# Editing a minibinder against a Luteolibacter DUF393 protein

The target is a DUF393 domain-containing protein from Luteolibacter.

Target sequence: MKTLRFYIHPECERCRRLSHFHRRFDWQHRIEHTTRTPATGELKPGQVVAQDIESGEYFQGHRAIQALCRTIPLYRIFLPLFWLKPVRDKLDLQLSGCVNGLCEV

Starting binder sequence: NILKLQLKLFEDFLKGQQYYIENLPEEEEDDFFSEKYKSSKEEDEFIDKMMKKMIKLQILVNKLLQ

Predicted starting complex, target first:
């Protein structure tokens, strides 16, 4: 049963490759990957949004990655790192779209 | 300490992701939406290697937390 919907930009090749990568670790098949536009608005290439399917709650930036890590069993080892502001800030920078250092996302 | 270990593991995992993106075969968009997506043998071997490494490290971290 799907529990997390993960939205990526349809023209982001890096995002598509990462979605296939995450699928390989999601052996419980709990993540629905989609290129549909989330209700929060259109994505820039490189931005991602996660949605808890049961509650409908949306997560952006590092919170979307945090939700992904809660959903994939092996990724749960990374959850304590989200308590670190440098980790959250780096993820938010990397996921902000085509900005300094991440234009090819 | 355990947090520094987990941070290094995260950094190494991200490097593995980057290698996957840059060096392993790319499929068409129709394959992205297909449940019959076919991975290459090289892709399968790389992911299997990463998964085994993560399982070993998960066990080590769990043991250290006891």
């Amino acid at each position: 049963m799907k529990t997390l919907r993960f939205y990526i930009h349809p023209e982001c090749e890096r995002c598509r490759r990462l979605s296939h990568f995450h699928r390989r670790f999601d052996w419980q098949h709990r993540i629905e990957h989609t290129t549909r536009t989330p209700a929060t608005g259109e994505l820039k290439p490189g931005q991602v949004v996660a949605q808890d399917i049961e509650s409908g709650e949306y997560f952006q930036g590092h919170r979307a990655i945090q939700a992904l890590c809660r959903t994939i069993p092996l990724y749960r080892i990374f959850l304590p790192l989200f308590w670190l502001k440098p980790v959250r800030d780096k993820l938010d920078l990397q996921l902000s779209g085509c900005v300094n250092g991440l234009c090819e996302v | 300490n355990i947090l520094k270990l987990q941070l290094k593991l995260f950094e190494d995992f991200l490097k593995g992701q980057q290698y996957y993106i840059e060096n392993l075969p790319e499929e068409e968009e129709d394959d992205f939406f297909s449940e019959k997506y076919k991975s290459s043998k090289e892709e399968d071997e790389f992911i299997d290697k990463m998964m085994k490494k993560m399982i070993k490290l998960q066990i080590l971290v769990n043991k250290l937390l006891q």

Every structure and outcome here is a prediction, and none rests on a binding measurement.

## The binder loop and its flanking helices

What happens when the starting binder, the first parent, receives E26D in its loop and I47G in helix 2?

Result: The pair is computed to be strongly unfavorable, and the parent stays. Binder E26 forms a salt bridge with target R16 and lies against R17, while binder I47 covers target F21, R24 and F25. The mutant cannot be placed reliably on the target. Glycine removes a hydrophobic side chain and may loosen the helix, but the edits' effects cannot be separated.

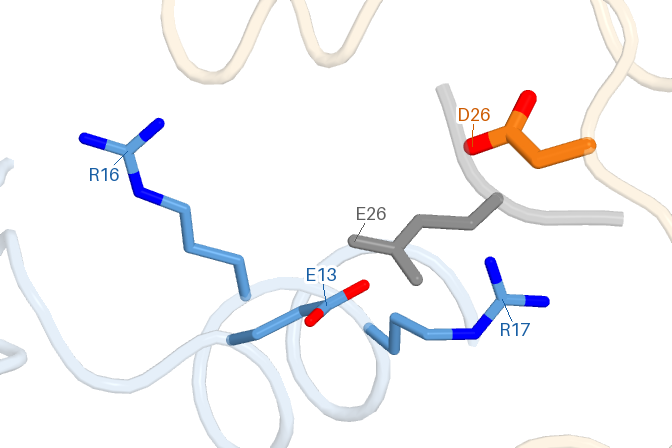
Binder edit E26D with target E13, R16 and R17, showing the old side chain in gray, the new one in orange and target residues in blue. These views use one predicted model apiece and draw its polar contacts as dashes; the discussion ignores those that don't recur across predictions.

How does the loop respond to E28Y together with S39P?

Result: This mutant is computed to be favorable and becomes the parent. Binder E28 has no stable partner, whereas Y28 rests on target H20. Binder P39 sits against target R24, which serine only grazes. Either contact may help, as may a stiffer loop. The gain comes even though binder E26 loses its salt bridge to target R16.

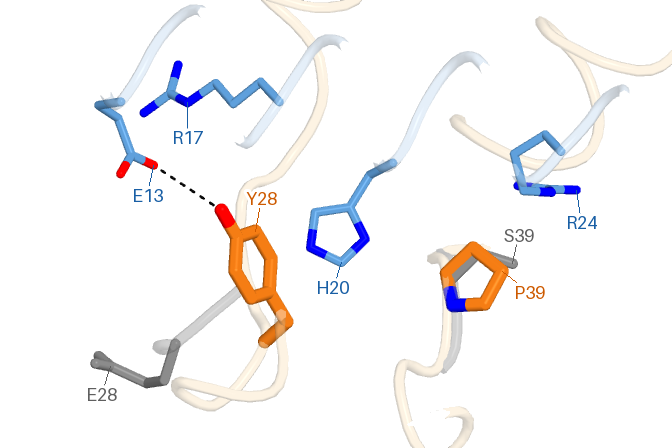
Binder edits E28Y and S39P with target E13, R17, H20 and R24, the old binder overlaid on the new pose.

What do Q6L in helix 1 and I47E in helix 2 do together?

Result: Their effect is computed to be strongly unfavorable, so neither is kept. Binder L6 still touches target P80 and L81 but loses glutamine's hydrogen bond to the target I77 backbone. Binder E47 stays against target F21 and R24 and gains a salt bridge to R24, while binder E43 loses its own. The missing hydrogen bond or a charge beside a phenyl ring could be responsible.

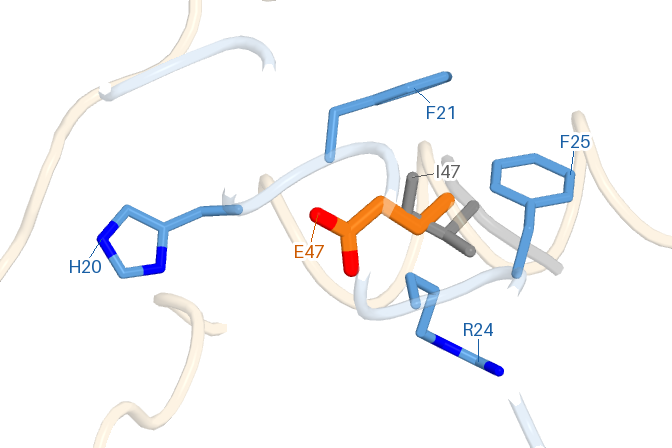
Binder edit I47E with target H20, F21, R24 and F25.

## The hydrophobic contacts and their edges

What follows from pairing F13S with I21W in helix 1?

Result: The combination is computed to be highly unfavorable and is dropped. Binder F13 nestles among target F21, F25, Y75 and F78, and binder I21 lies across target R14, R17 and L18. No dependable arrangement emerges for the mutant. Removing a ring at one site and adding bulk at the other could each spoil the fit.

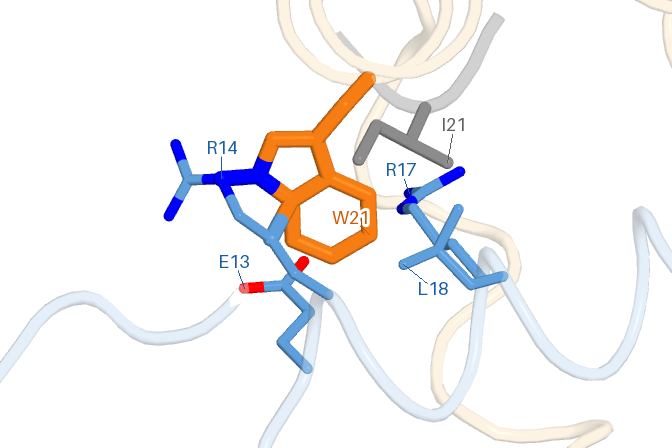
Binder edit I21W with target E13, R14, R17 and L18.

Does V61I, near the end of helix 2, make a difference?

Result: The edit is computed to be favorable and joins the parent. Both valine and isoleucine contact target I77. With the partner unchanged, the extra carbon probably gives a closer fit between two nonpolar side chains.

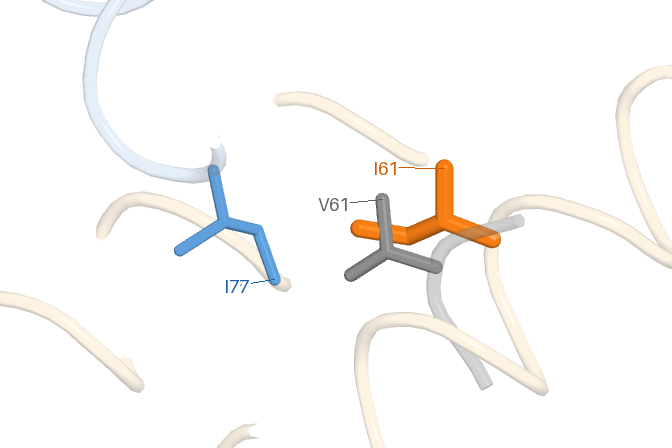
Binder edit V61I beside target I77.

What does P39D do in the loop?

Result: It is computed to be unfavorable, and proline stays. Binder D39 retains the contact with target R24 and adds a salt bridge, but binder L24 no longer rests on target R17 and H20. Proline's restraint on the loop may be worth more than another charge pair.

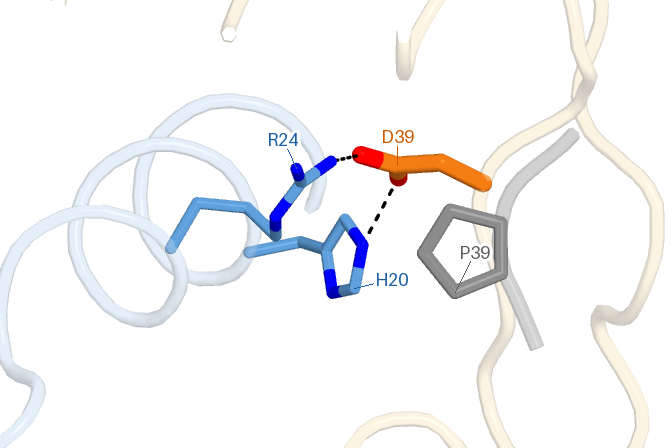
Binder edit P39D with target H20 and R24.

## The end of helix 1 and the turn into the loop

How does I21Q fare near the end of helix 1?

Result: This edit is computed to be strongly unfavorable and is set aside. Binder Q21 keeps the backbone hydrogen bond to target R17 and still touches R17 and L18, but no longer R14. Binder Q18 also loses its hydrogen bond to target R14. A branched, nonpolar side chain seems better suited to the leucine and the arginines' hydrocarbon stems.

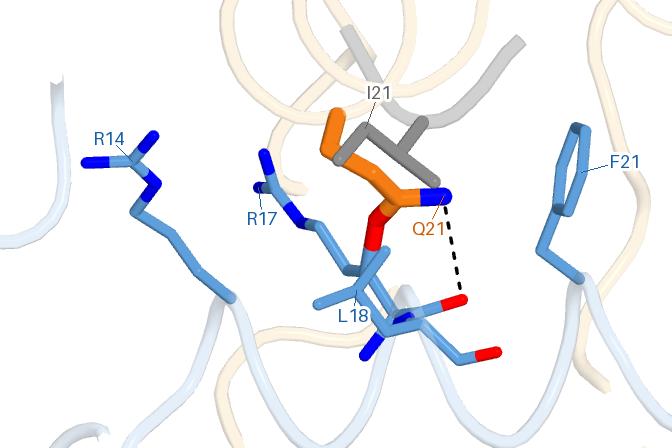
Binder edit I21Q with target R14, R17, L18 and F21.

What about I21R, combined with M54A in helix 2?

Result: Together the edits are computed to be highly unfavorable, leaving the parent unchanged. The mutant has no trustworthy placement. Arginine would bring positive charge beside target R14 and R17, where binder I21 sits. Alanine would remove most of binder M54's reach toward target F25, L74 and F78. Either could account for the loss.

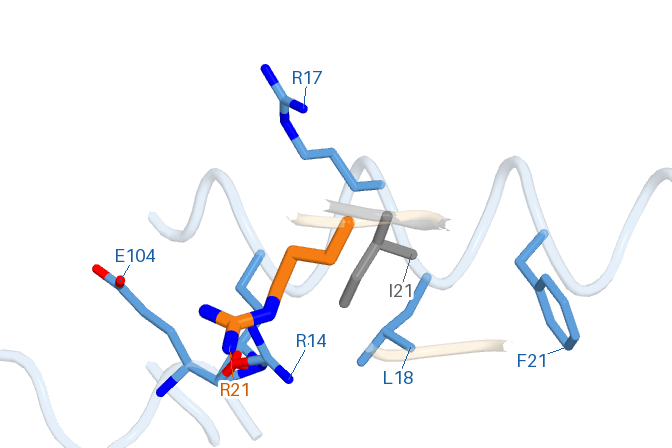
Binder edit I21R with target R14, R17, L18, F21 and E104, the mutant overlaid on the earlier design's pose.

What is the effect of E22M in helix 1?

Result: The change is computed to be strongly unfavorable and is discarded. Binder E22 only brushes target R17, and methionine finds no lasting partner. Elsewhere, binder L9 parts from target I77 and binder L24 from target H20. The local contacts do not explain so large an effect, although glutamate may offer longer-range attraction to the target's arginines.

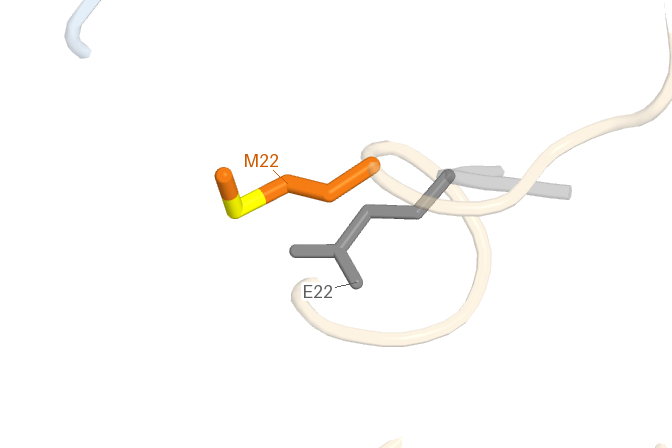
Binder edit E22M, with no target residue near enough to draw.

How do L7V in helix 1 and Y28E in the loop act together?

Result: The mutant is computed to be very unfavorable, so both edits are dropped. Binder V7 still meets target L81, as leucine does. Binder Y28 has a backbone hydrogen bond with target H20 in this parent, whereas E28 has no persistent contact. That loss may matter, but valine is also shorter and less suited to helices.

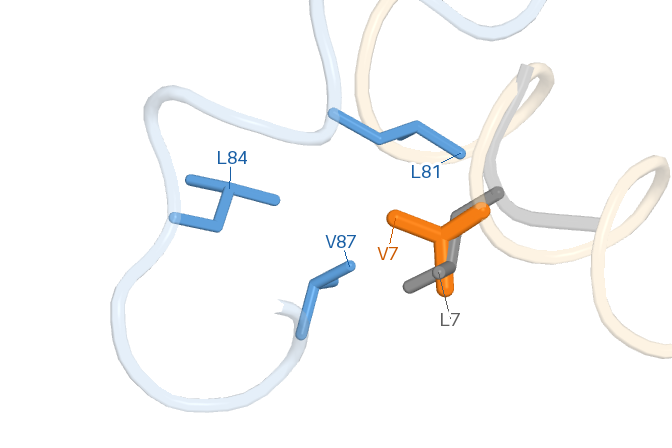
Binder edit L7V with target L81, L84 and V87.

What happens with L24Q at the tip of helix 1?

Result: Glutamine here is computed to be unfavorable, and leucine remains. Binder L24 lies against target R17 and H20 and makes a backbone hydrogen bond to R17. Binder Q24 keeps only the packing against R17, suggesting that a nonpolar side chain seats this turn better.

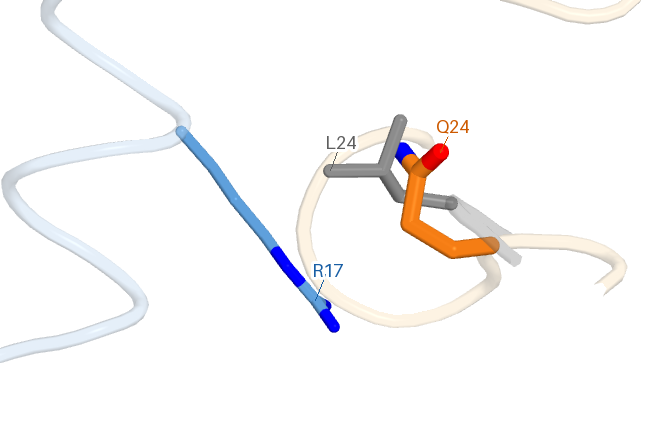
Binder edit L24Q with target R17, the old binder overlaid on the new pose.

What does Q18Y do in helix 1?

Result: The edit is computed to be strongly unfavorable and is not kept. Binder Q18 hydrogen-bonds to target R14, which tyrosine only skims. Binder L24 also loses its backbone hydrogen bond to target R17 and its contact with H20. A flexible amide probably meets R14 more easily than a rigid ring can.

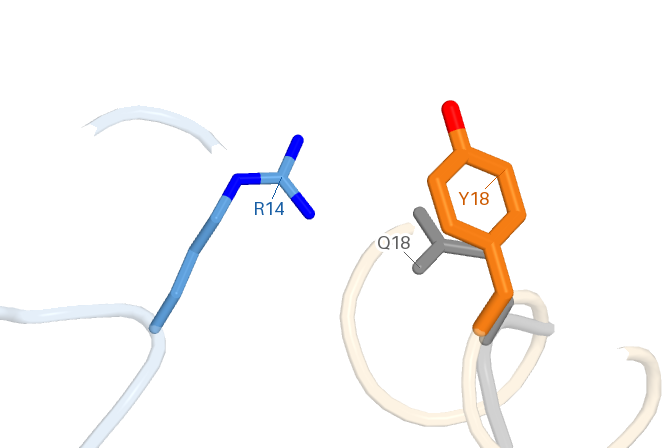
Binder edit Q18Y beside target R14.

What happens with P25M at the start of the loop?

Result: Methionine here is computed to be favorable and is carried forward. Binder P25 has no regular partner, while M25 lies along target R17 and H20 and makes a backbone hydrogen bond to R17. Binder L24 gives up its own contacts with that arginine, and binder F33 gains target H33. The long, flexible methionine appears to take over the anchoring of the turn.

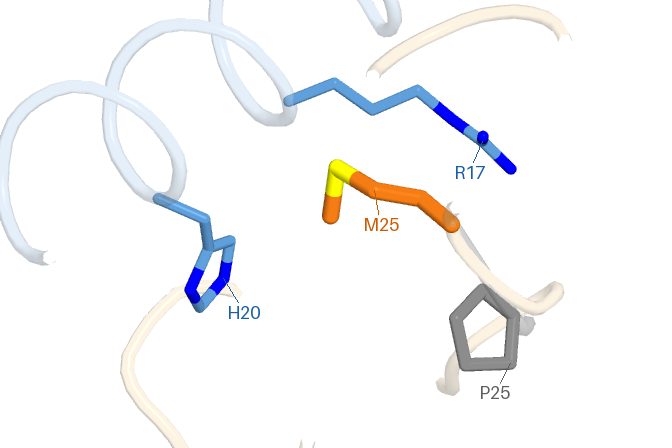
Binder edit P25M with target R17 and H20.

## The aromatic patch and its borders

How does helix 1 respond to Y20D?

Result: The edit is computed to be strongly unfavorable, and tyrosine stays. Binder Y20 rests on target F21 and hydrogen-bonds to target R24, but the mutant yields no reliable complex. Aspartate could in principle pair with arginine, yet it lacks the ring and the reach that probably let tyrosine serve both partners.

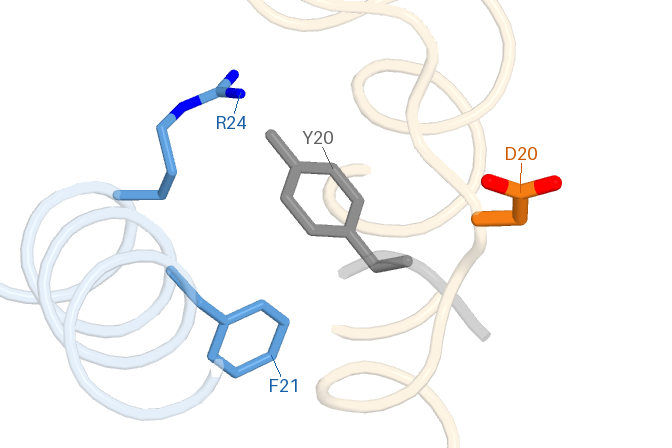
Binder edit Y20D with target F21 and R24, the mutant overlaid on the earlier design's pose.

What does F13S do on its own in helix 1?

Result: Alone, it is computed to be highly unfavorable and is dropped. Binder F13 touches target F21, F25, Y75 and F78, while serine holds on to none of them. A small polar side chain presumably leaves this aromatic patch poorly covered. F13S could therefore account for the earlier result with I21W, whose own effect remains unknown.

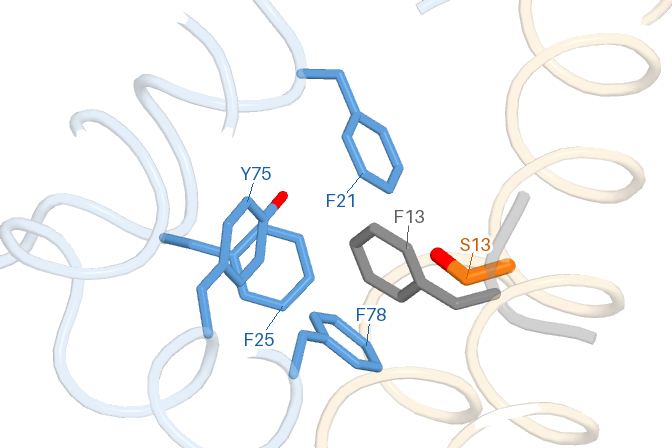
Binder edit F13S with target F21, F25, Y75 and F78.

How does E43F fare near the start of helix 2?

Result: This mutant is computed to be very unfavorable, so the parent stands. Binder E43 only grazes target R24, whereas F43 settles against target F21. Binder Y20 loses its hydrogen bond to target R24, and binder F32 parts from target S19. The new ring may crowd the tyrosine, and the lost negative charge may also matter near an arginine.

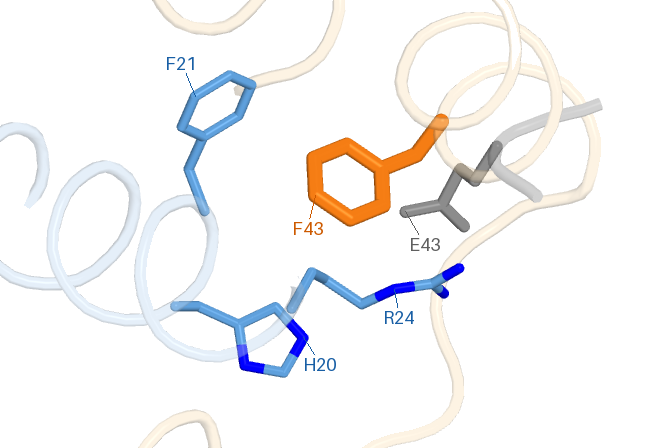
Binder edit E43F with target H20, F21 and R24.

What follows from F13R in helix 1 together with L57W in helix 2?

Result: The pair is computed to be strongly unfavorable, and neither edit is retained. In the parent, binder F13 fills the target's aromatic patch and binder L57 leans on target I77. The mutant's position on the target is uncertain. Burying arginine's charge is probably costly, and tryptophan may be too bulky, but neither effect is isolated.

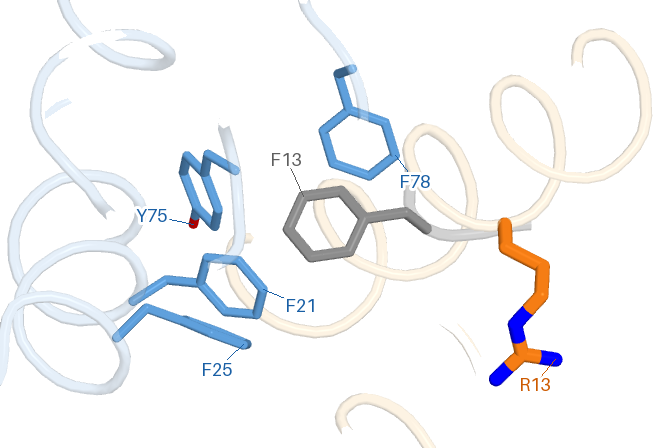
Binder edit F13R with target F21, F25, Y75 and F78, the mutant overlaid on the earlier design's pose.

What is the effect of Y20P in helix 1?

Result: Proline here is computed to be highly unfavorable and is set aside. Binder P20 merely brushes target R17, giving up tyrosine's contact with F21 and hydrogen bond to R24. Farther along the helix, binder F13 loses target F25 and binder L3 loses target P80. Besides removing the aromatic ring, proline probably distorts the helix.

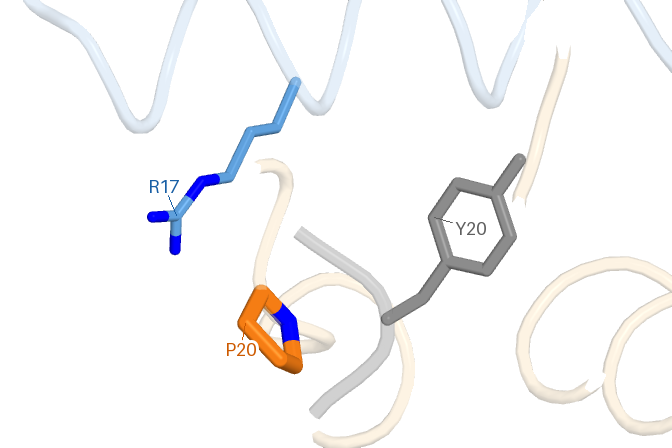
Binder edit Y20P with target R17, the old binder overlaid on the new pose.

How does Q6R fare near the start of helix 1?

Result: The change is computed to be strongly unfavorable, and glutamine remains. Binder R6 still meets target L81 but lacks glutamine's hydrogen bond to the target I77 backbone. Nearby, binder L3 parts from target P80 and binder L9 from target I77. Leucine at this position loses the same hydrogen bond, suggesting that it helps align this end of the helix.

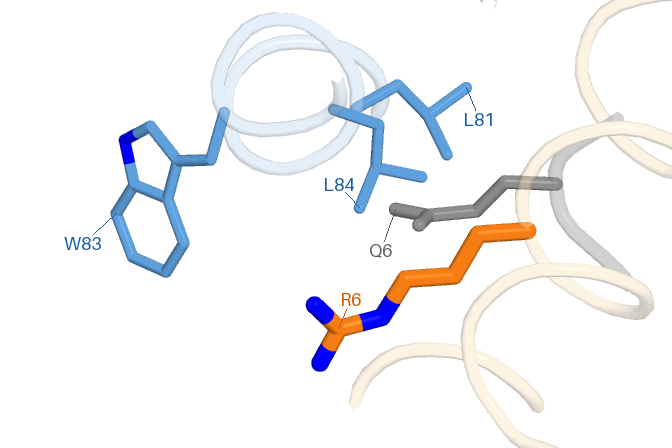
Binder edit Q6R with target L81, W83 and L84, the old binder overlaid on the new pose.

## The whole interface

The best design is the parent established by P25M, which also carries E28Y, S39P and V61I. It is computed to be far more favorable than the starting binder, and its interface is predicted with confidence.

Final binder sequence: NILKLQLKLFEDFLKGQQYYIENLMEEYEDDFFSEKYKPSKEEDEFIDKMMKKMIKLQILINKLLQ

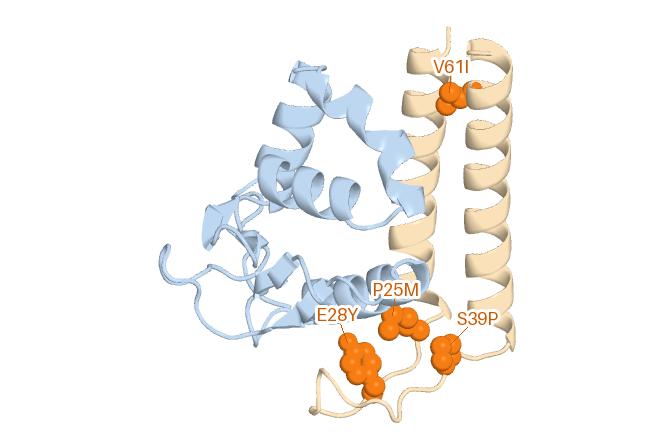
The final complex, with the target in pale blue, the binder in pale orange and side chains that differ from the start as orange spheres.

The predictions favor a binder that covers target F21, F25, Y75 and F78 with large nonpolar side chains. Binder F13 is central, with Y20 reaching both target F21 and R24. Binder I47, M50, M51 and M54 complete the cover, though none is edited alone. Toward target I77, isoleucine is preferred to valine at binder position 61, and glutamine at position 6 supplies a hydrogen bond to the target's backbone.

Around target R14, R17, H20 and R24, the predictions favor nonpolar packing from binder I21, M25 and P39, alongside the hydrogen bond from binder Q18. Binder E22, L24 and E43 also outperform the replacements tried. Binder Y28 arrives together with P39 and has no steady contact in the final model, so its own contribution is unclear.

The predictions disfavor small or charged residues on the aromatic patch, proline at binder position 20, and glutamine in place of binder I21 or L24. A new salt bridge or aromatic contact is not enough by itself: P39D and E43F each add one, lose contacts elsewhere, and are computed to be unfavorable.